Student: How does a binder grip a sheet where greasy side chains lie among polar and charged ones?

Tutor: It has to cover the hydrocarbon without leaving polar groups stranded away from water. That is the problem facing this 90-residue helical minibinder, whose target is an Activator of Hsp90 ATPase homologue 1/2-like C-terminal domain-containing protein. Every structure and binding effect here is computed, not measured.

Student: The target is: MAKTIQQSVTFRTTPERLYDVYMDSKKHAAAIDATASMGRRAGGRFSAYGGMLRGRILALVPGRMIVQSWRGADWRKGELESILILTFSRARGDARLDLVHANIPDRRVAGVRRGWSTYYWRPWRIYLRRARRQPAAPPRARSSPR

The starting binder, our first lead, is: MAQKLSEEQIKKDKEIAKKLIKRLKKLDGDDPNEPLSALVVAIKKMAKNPNLKPYFKIWAEAFIEFADTQPDDPEIQEMKKELEELKKKV

Modelled complex:
Amino acid sequence: MAKTIQQSVTFRTTPERLYDVYMDSKKHAAAIDATASMGRRAGGRFSAYGGMLRGRILALVPGRMIVQSWRGADWRKGELESILILTFSRARGDARLDLVHANIPDRRVAGVRRGWSTYYWRPWRIYLRRARRQPAAPPRARSSPR
Amino acid sequence: MAQKLSEEQIKKDKEIAKKLIKRLKKLDGDDPNEPLSALVVAIKKMAKNPNLKPYFKIWAEAFIEFADTQPDDPEIQEMKKELEELKKKV
Repeated sequence: MAKTIQQSVTFRTTPERLYDVYMDSKKHAAAIDATASMGRRAGGRFSAYGGMLRGRILALVPGRMIVQSWRGADWRKGELESILILTFSRARGDARLDLVHANIPDRRVAGVRRGWSTYYWRPWRIYLRRARRQPAAPPRARSSPR
Repeated sequence: MAQKLSEEQIKKDKEIAKKLIKRLKKLDGDDPNEPLSALVVAIKKMAKNPNLKPYFKIWAEAFIEFADTQPDDPEIQEMKKELEELKKKV
């Protein structure tokens, strides 16, 4: 038996920036505070959390939508890969992310549901809050007289 | 053993897919069909991947059913025809 998860979350940023947090390997890794690798194209490989999460990009609409396969490295041999669909839209000056995560094995569904918050949404809120506290001023702002 | 989808799960997943497709049609952007075109690309890739192939039929049928509500959109009708043709081969 398999289950589908649906989530909607909002972040204080733009849809394009939120999309980039997921799709850019360096931003993805910084936002979750773990390793990540993203092939930013259809057919590109996805890996996160030291290879515990794996998959491939099936289709992209830059700034708007990601469709990928997704599985845990510790899922049983012969279990099908899940399908993850992320859409990014504007919500009153914020970014709204809608998640449809289909074909999750029954025994994994509770852990995967909690895992989105634990391993992505909460770390993302910290990462995005730090970015808002750093003004556009370049790192060399200290080049003024000392 | 490979997991088999129940008829109840197939029906549920198809309804979720149809709701997603309707939402994709309404996303902001210069080309309102671009998200649908990208989804069709992904659906075609499901047919070619043994681990995703069981879901190809669900998503293809959901798109075709949506496309039947859009008779006046030639891009959507072309995507429907592509998926119908692929279904014959899979």

Binder Leu39 grazes target Met65, and Ala42 rests on target Leu58 and Val67. Does the L39F/A42R mutant hold on as well as before?

Tutor: No, it is predicted to hold less well. No reliable pose emerges; perhaps the larger side chains crowd helix 2.

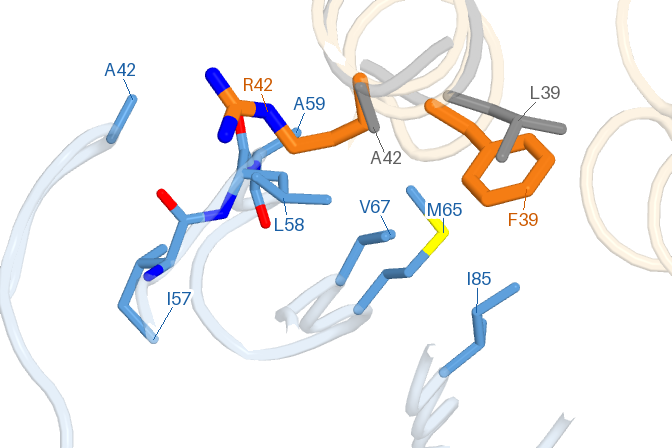
L39F/A42R on the earlier pose near target Leu58, Met65 and Val67, with old side chains gray, new ones orange and target residues blue. Only one of the repeated predictions is pictured each time, with dashes for its possible hydrogen bonds; the text goes by what most predictions agree on, which may be fewer bonds.

Student: Leu20, in helix 1, lies against target Ile85. Does L20K improve, impair or maintain binding?

Tutor: It likely improves it, giving us a new lead. Lys20 hydrogen-bonds to target Thr87 and lies against Val100, so a hydrocarbon stem with a polar tip seems to suit this mixed patch. Binder Glu34 also gains a salt bridge to target Arg64.

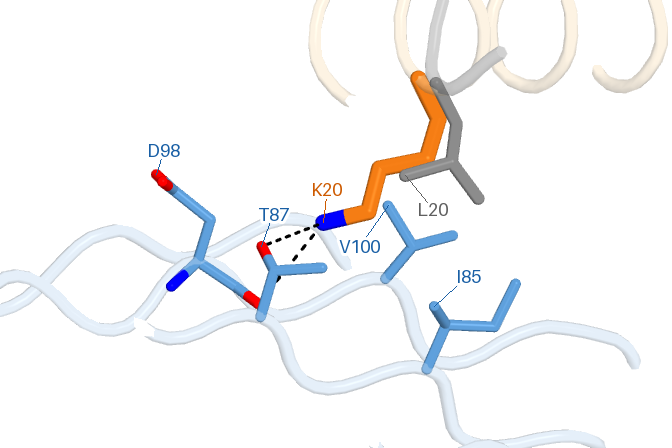
L20K beside target Ile85, Thr87 and Val100.

Student: Glu34 also touches target Val61, while Lys45 and Met46 meet target Leu58 and Ile83. Does E34F/K45R/M46R strengthen or weaken the complex?

Tutor: It weakens it greatly in the prediction, leaving no dependable pose. Losing the salt bridge may contribute.

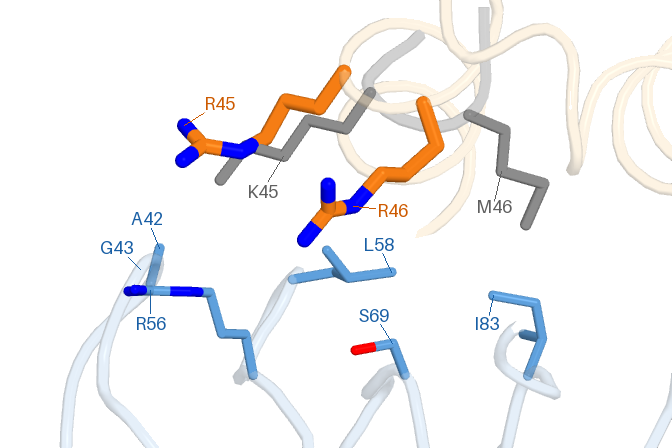
K45R/M46R near target Leu58 and Ile83.

Student: Binder Ala38 skims target Ala59 and Val61. Does changing it along with Glu34 and Lys45, in E34K/A38V/K45Y, make a better binder?

Tutor: No, a far worse one is predicted. Its placement is uncertain, but Lys34 could repel target Arg64.

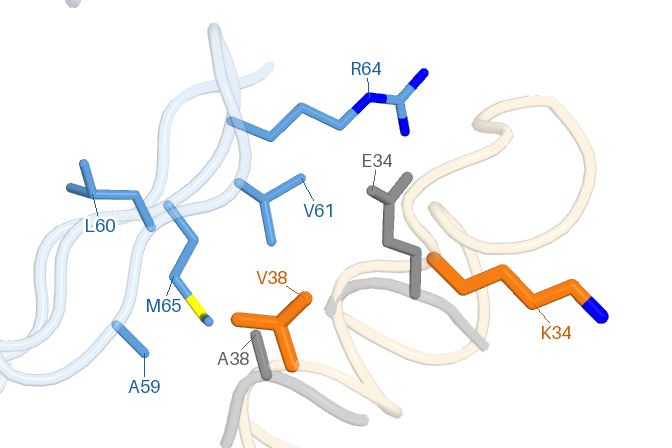
E34K/A38V near target Ala59, Val61 and Arg64.

Student: Asp28's backbone hydrogen-bonds to target Arg64, and Met46 and Tyr55 share target Ile83. How does D28W/M46H/Y55F affect the favourability of binding?

Tutor: Computed favourability drops sharply. Trp28 leans on target Arg64 without that bond, His46 moves to target Leu58, and Phe55 trades target Asn103 for Ile85. Binder Lys45 loses a hydrogen bond too, so the cost may be spread around.

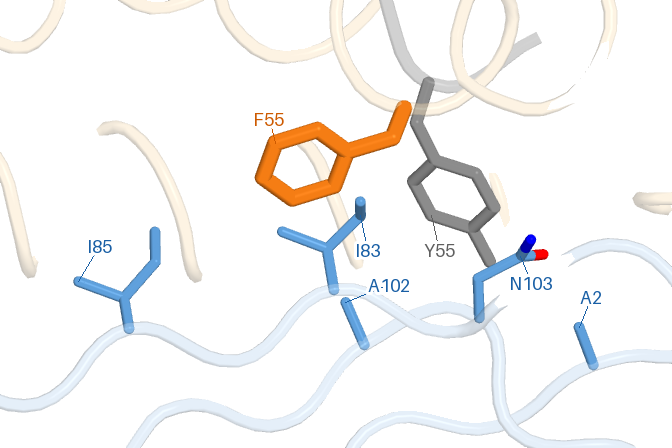
Y55F among target Ile83, Ile85, Ala102 and Asn103.

Student: Leu5 brushes target Ala2, Arg23 sits near the like-charged target Arg96, and Glu34 pairs with target Arg64. Is L5Q/R23K/E34L tighter, looser or the same?

Tutor: Much looser, as modelled, with no settled pose. Leucine cannot keep the salt bridge, though its share of the loss is unknown.

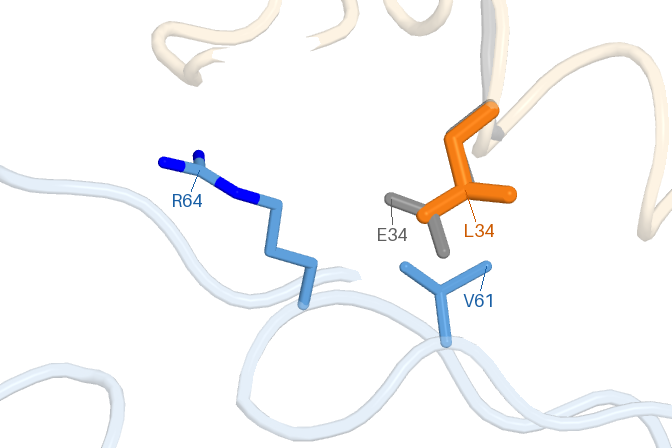
E34L beside target Val61 and Arg64.

Student: Leu24 covers target Met65 and Thr87, while Leu27 and Asp30 just reach target Arg64. Does L24A/L27M/D30G hold on as well as the current lead?

Tutor: No, its predicted hold is far weaker. The binder shifts, and none of the new residues keeps a stable contact. Shrinking Leu24 may remove a hydrophobic support.

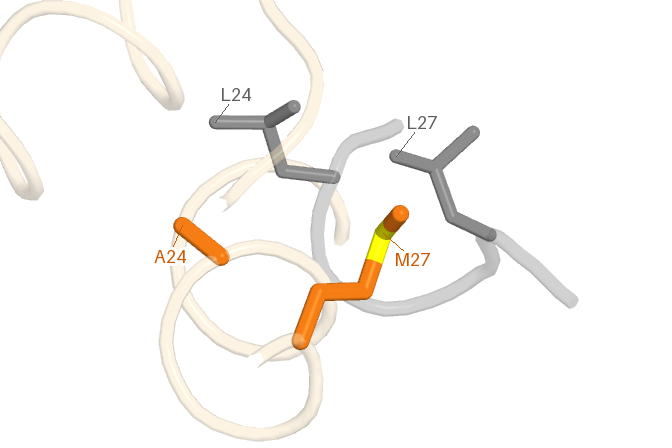
L24A/L27M, with the old binder laid onto the new pose.

Student: What is your estimate for K20M/L27I/D28M? It replaces the lightly engaged Leu27 and the residues hydrogen-bonding to target Thr87 and Arg64.

Tutor: It likely impairs binding severely. There is no trustworthy pose, but methionine lacks Lys20's hydrogen-bonding amine, a plausible cost.

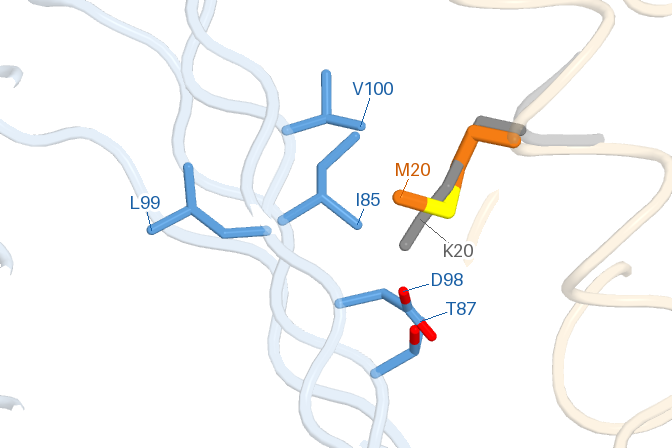
K20M near target Thr87, Asp98 and Val100.

Student: Leu5 hardly meets target Ala2, and Leu39 only grazes target Met65 and Ile85. Does L5M/L39E strengthen the complex or weaken it?

Tutor: The expected complex is much weaker, and its geometry unresolved. Glu39 may bring an unpaired charge against greasy side chains.

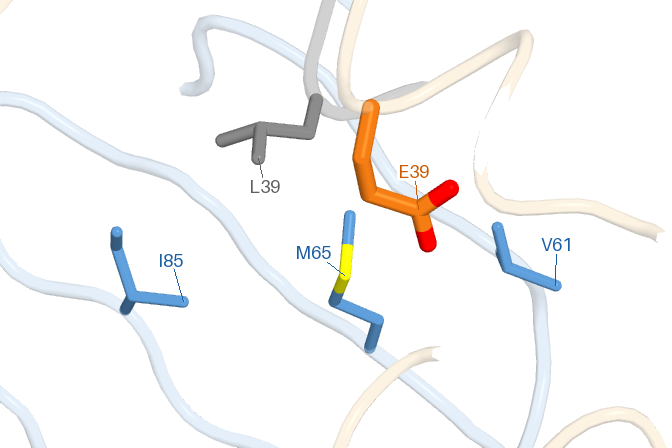
L39E on the earlier pose, near target Val61, Met65 and Ile85.

Student: Gln9 hydrogen-bonds to the backbone of target Ala2, and Pro35, in helix 2, touches target Arg64. Does Q9E/P35L make a better binder?

Tutor: Yes, a far better one by prediction, and it becomes the current lead. Glu9 rests on target Met1, while Leu35 spans target Val61, Arg64 and Met65. Broader hydrophobic cover could explain the gain, though either mutation may contribute.

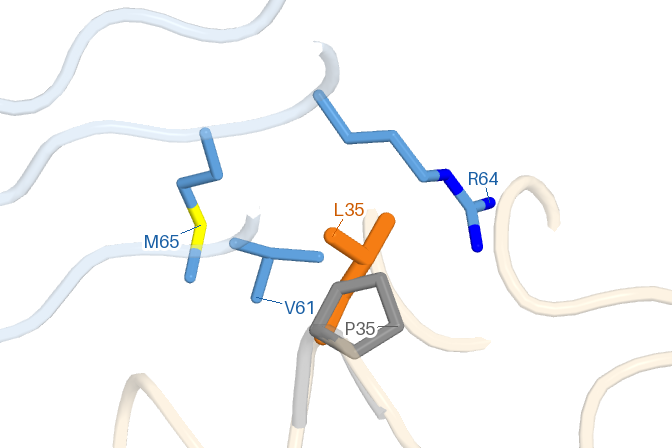
P35L beside target Val61, Arg64 and Met65.

Student: Lys45 lies on target Leu58 and hydrogen-bonds to its backbone. What does K45A do to the favourability of binding?

Tutor: It goes down in the calculation. Ala45 still touches that leucine but loses the hydrogen bond, which probably matters in this setting.

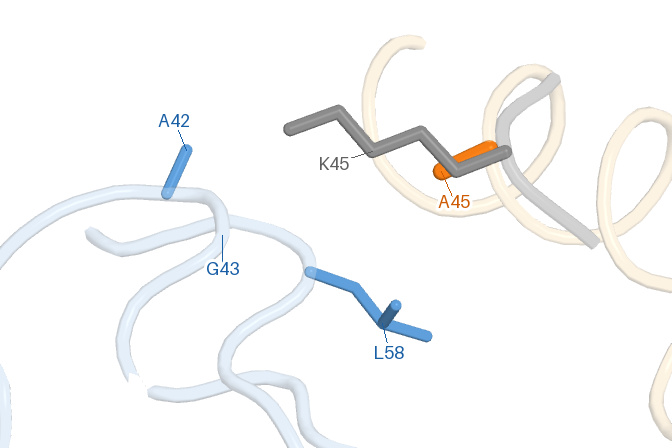
K45A near target Gly43 and Leu58.

Student: Lys20 bonds to target Thr87, while Arg23 and Glu34 now pair with target Asp98 and Arg64. Your verdict on K20G/R23K/E34N?

Tutor: Far looser predicted binding, without a credible pose. Two polar anchors are removed together, and glycine may also destabilize helix 1.

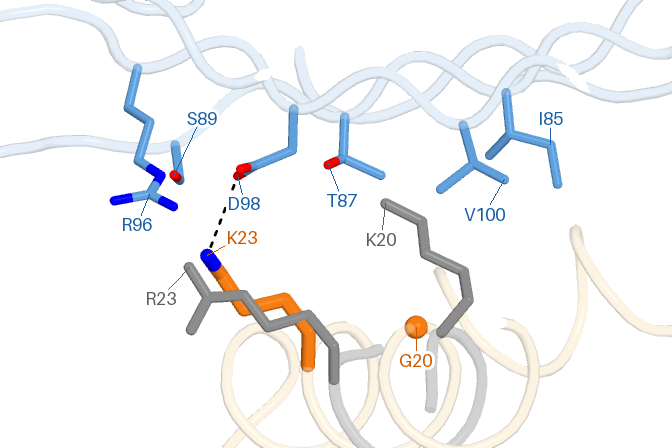
K20G/R23K near target Thr87, Arg96 and Asp98.

Student: Lys4 brushes target Met1. Leu27 now touches target Ser89, and its backbone bonds to target Arg64. Does K4L/L27T hold on as well?

Tutor: No, it is expected to hold much less well. Leu4 stays marginal, and Thr27 keeps the backbone bond but leaves target Ser89. Those small changes don't explain so large a drop.

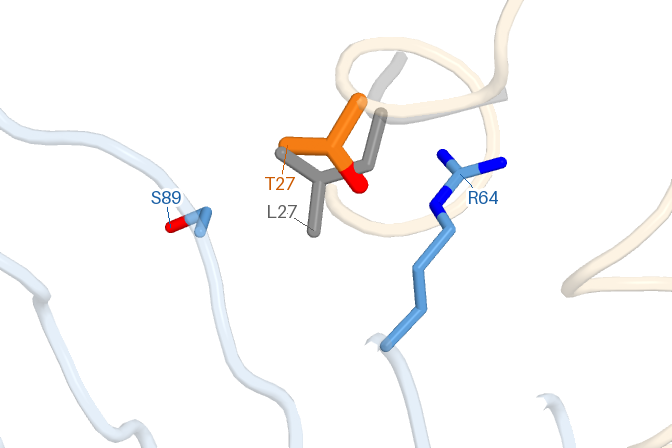
L27T beside target Arg64 and Ser89.

Student: Glu9 sits against target Met1. Would E9K improve, impair or maintain binding?

Tutor: It likely impairs it greatly. Lys9 lies against target Lys3 instead, and binder Gln3 loses target Leu80. Bringing two positive side chains together may be the trouble.

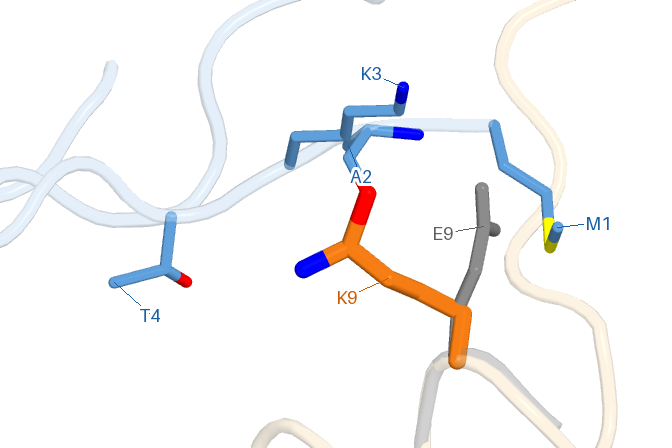
E9K near target Met1 and Lys3.

Student: In helix 3, Asn51 shares a backbone hydrogen bond with target Glu81, and Tyr55 touches target Ala102 and bonds to Asn103. With Lys45 on target Leu58 changed too, does K45A/N51Q/Y55Q strengthen or weaken the complex?

Tutor: It strengthens the modelled complex, and all three mutations enter the current lead. Ala45 touches target Leu58, Gln51 target Glu81, and Gln55 target Ile83 and Asn103. Since K45A alone is unfavourable, one or both glutamines presumably compensate, perhaps by suiting this partly polar edge.

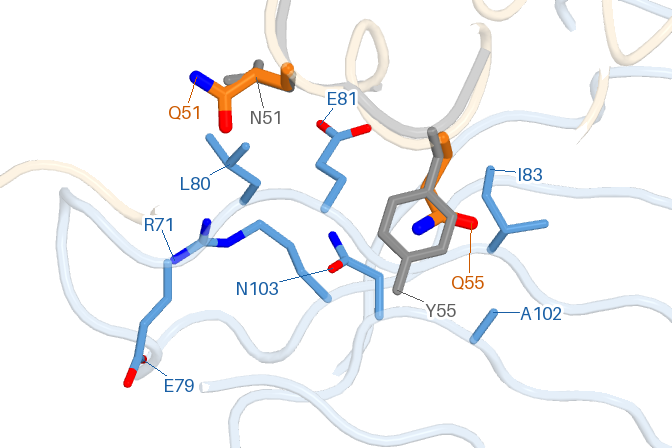
N51Q/Y55Q near target Glu81, Ile83 and Asn103.

Student: Leu39 skims target Met65, Asn49 hydrogen-bonds to target Glu81, and Leu52 nestles among target Ser69, Glu81 and Ile83. Is L39G/N49D/L52Y a better binder?

Tutor: No, it is predicted to be worse. Gly39 makes little contact, Asp49 moves to target Leu80, and Tyr52 to target Leu80 and Asn103. Aspartate may avoid the target's glutamate, and tyrosine may not fit leucine's niche.

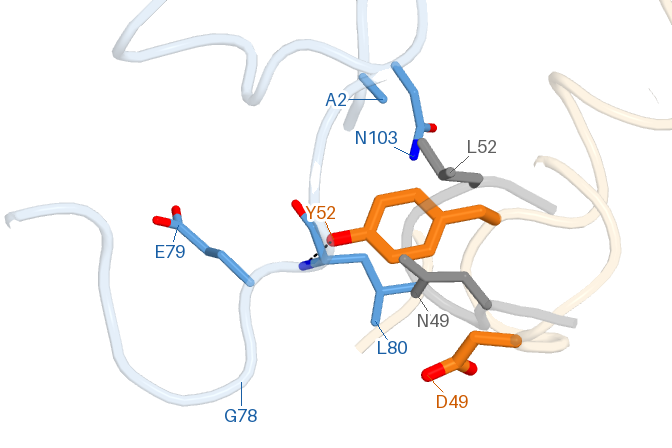
N49D/L52Y near target Leu80 and Asn103, with the old binder laid onto the new pose.

Student: Leu27 bonds to target Arg64 through its backbone. How does L27E affect binding favourability?

Tutor: It is about unchanged in the prediction, so the current lead stays. Glu27 keeps that bond despite approaching the like-charged target Asp98, probably because a backbone contact asks little of the side chain.

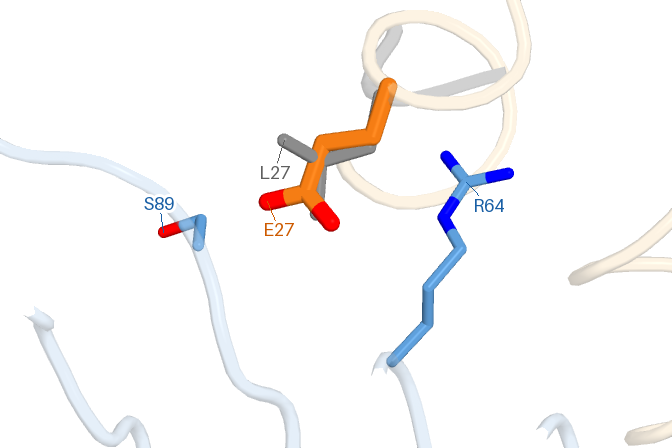
L27E beside target Arg64 and Ser89.

Student: Leu35 covers target Val61, Arg64 and Met65. Is L35K tighter, looser or the same?

Tutor: Much looser, by prediction. Lys35 still touches target Arg64 and Met65 but gives up Val61. Lost hydrophobic cover and repulsion from the arginine are the likely causes.

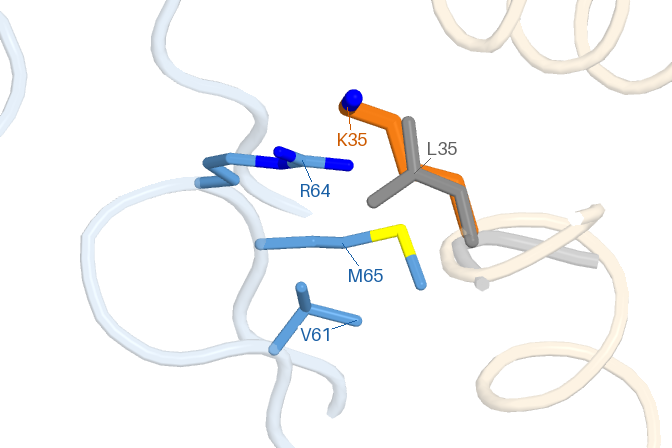
L35K beside target Val61, Arg64 and Met65.

Student: Which design comes out best overall?

Tutor: The one carrying Q9E/L20K/P35L/K45A/N51Q/Y55Q. It has a confidently modelled interface and is predicted to bind far better than the start.

Its sequence is: MAQKLSEEEIKKDKEIAKKKIKRLKKLDGDDPNELLSALVVAIKAMAKNPQLKPQFKIWAEAFIEFADTQPDDPEIQEMKKELEELKKKV

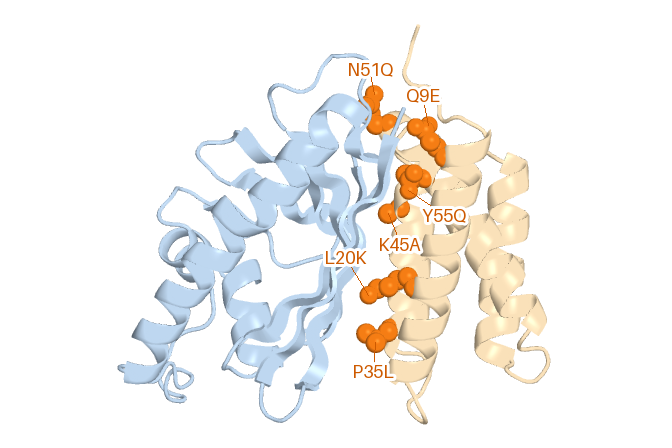
The final complex, with the target pale blue, the binder pale orange and side chains that differ from the start as orange spheres.

Student: So what does this target want from a binder?

Tutor: Single mutants give the clearest advice. The predictions favor lysine at binder position 20, reaching target Thr87, a hydrophobic leucine at 35 over target Val61 and Met65, and glutamate over lysine at 9.

With less certainty, combined mutants favor keeping binder Glu34 opposite target Arg64, leucines at 24, 39 and 52, a small residue at 42, and the glutamine pair at 51 and 55. Position 27 accepts leucine or glutamate. The predictions argue against positive charge at 9 or 35 and, more tentatively, against bulk or charge at 39 and 42, where helix 2 faces the greasy part of the sheet.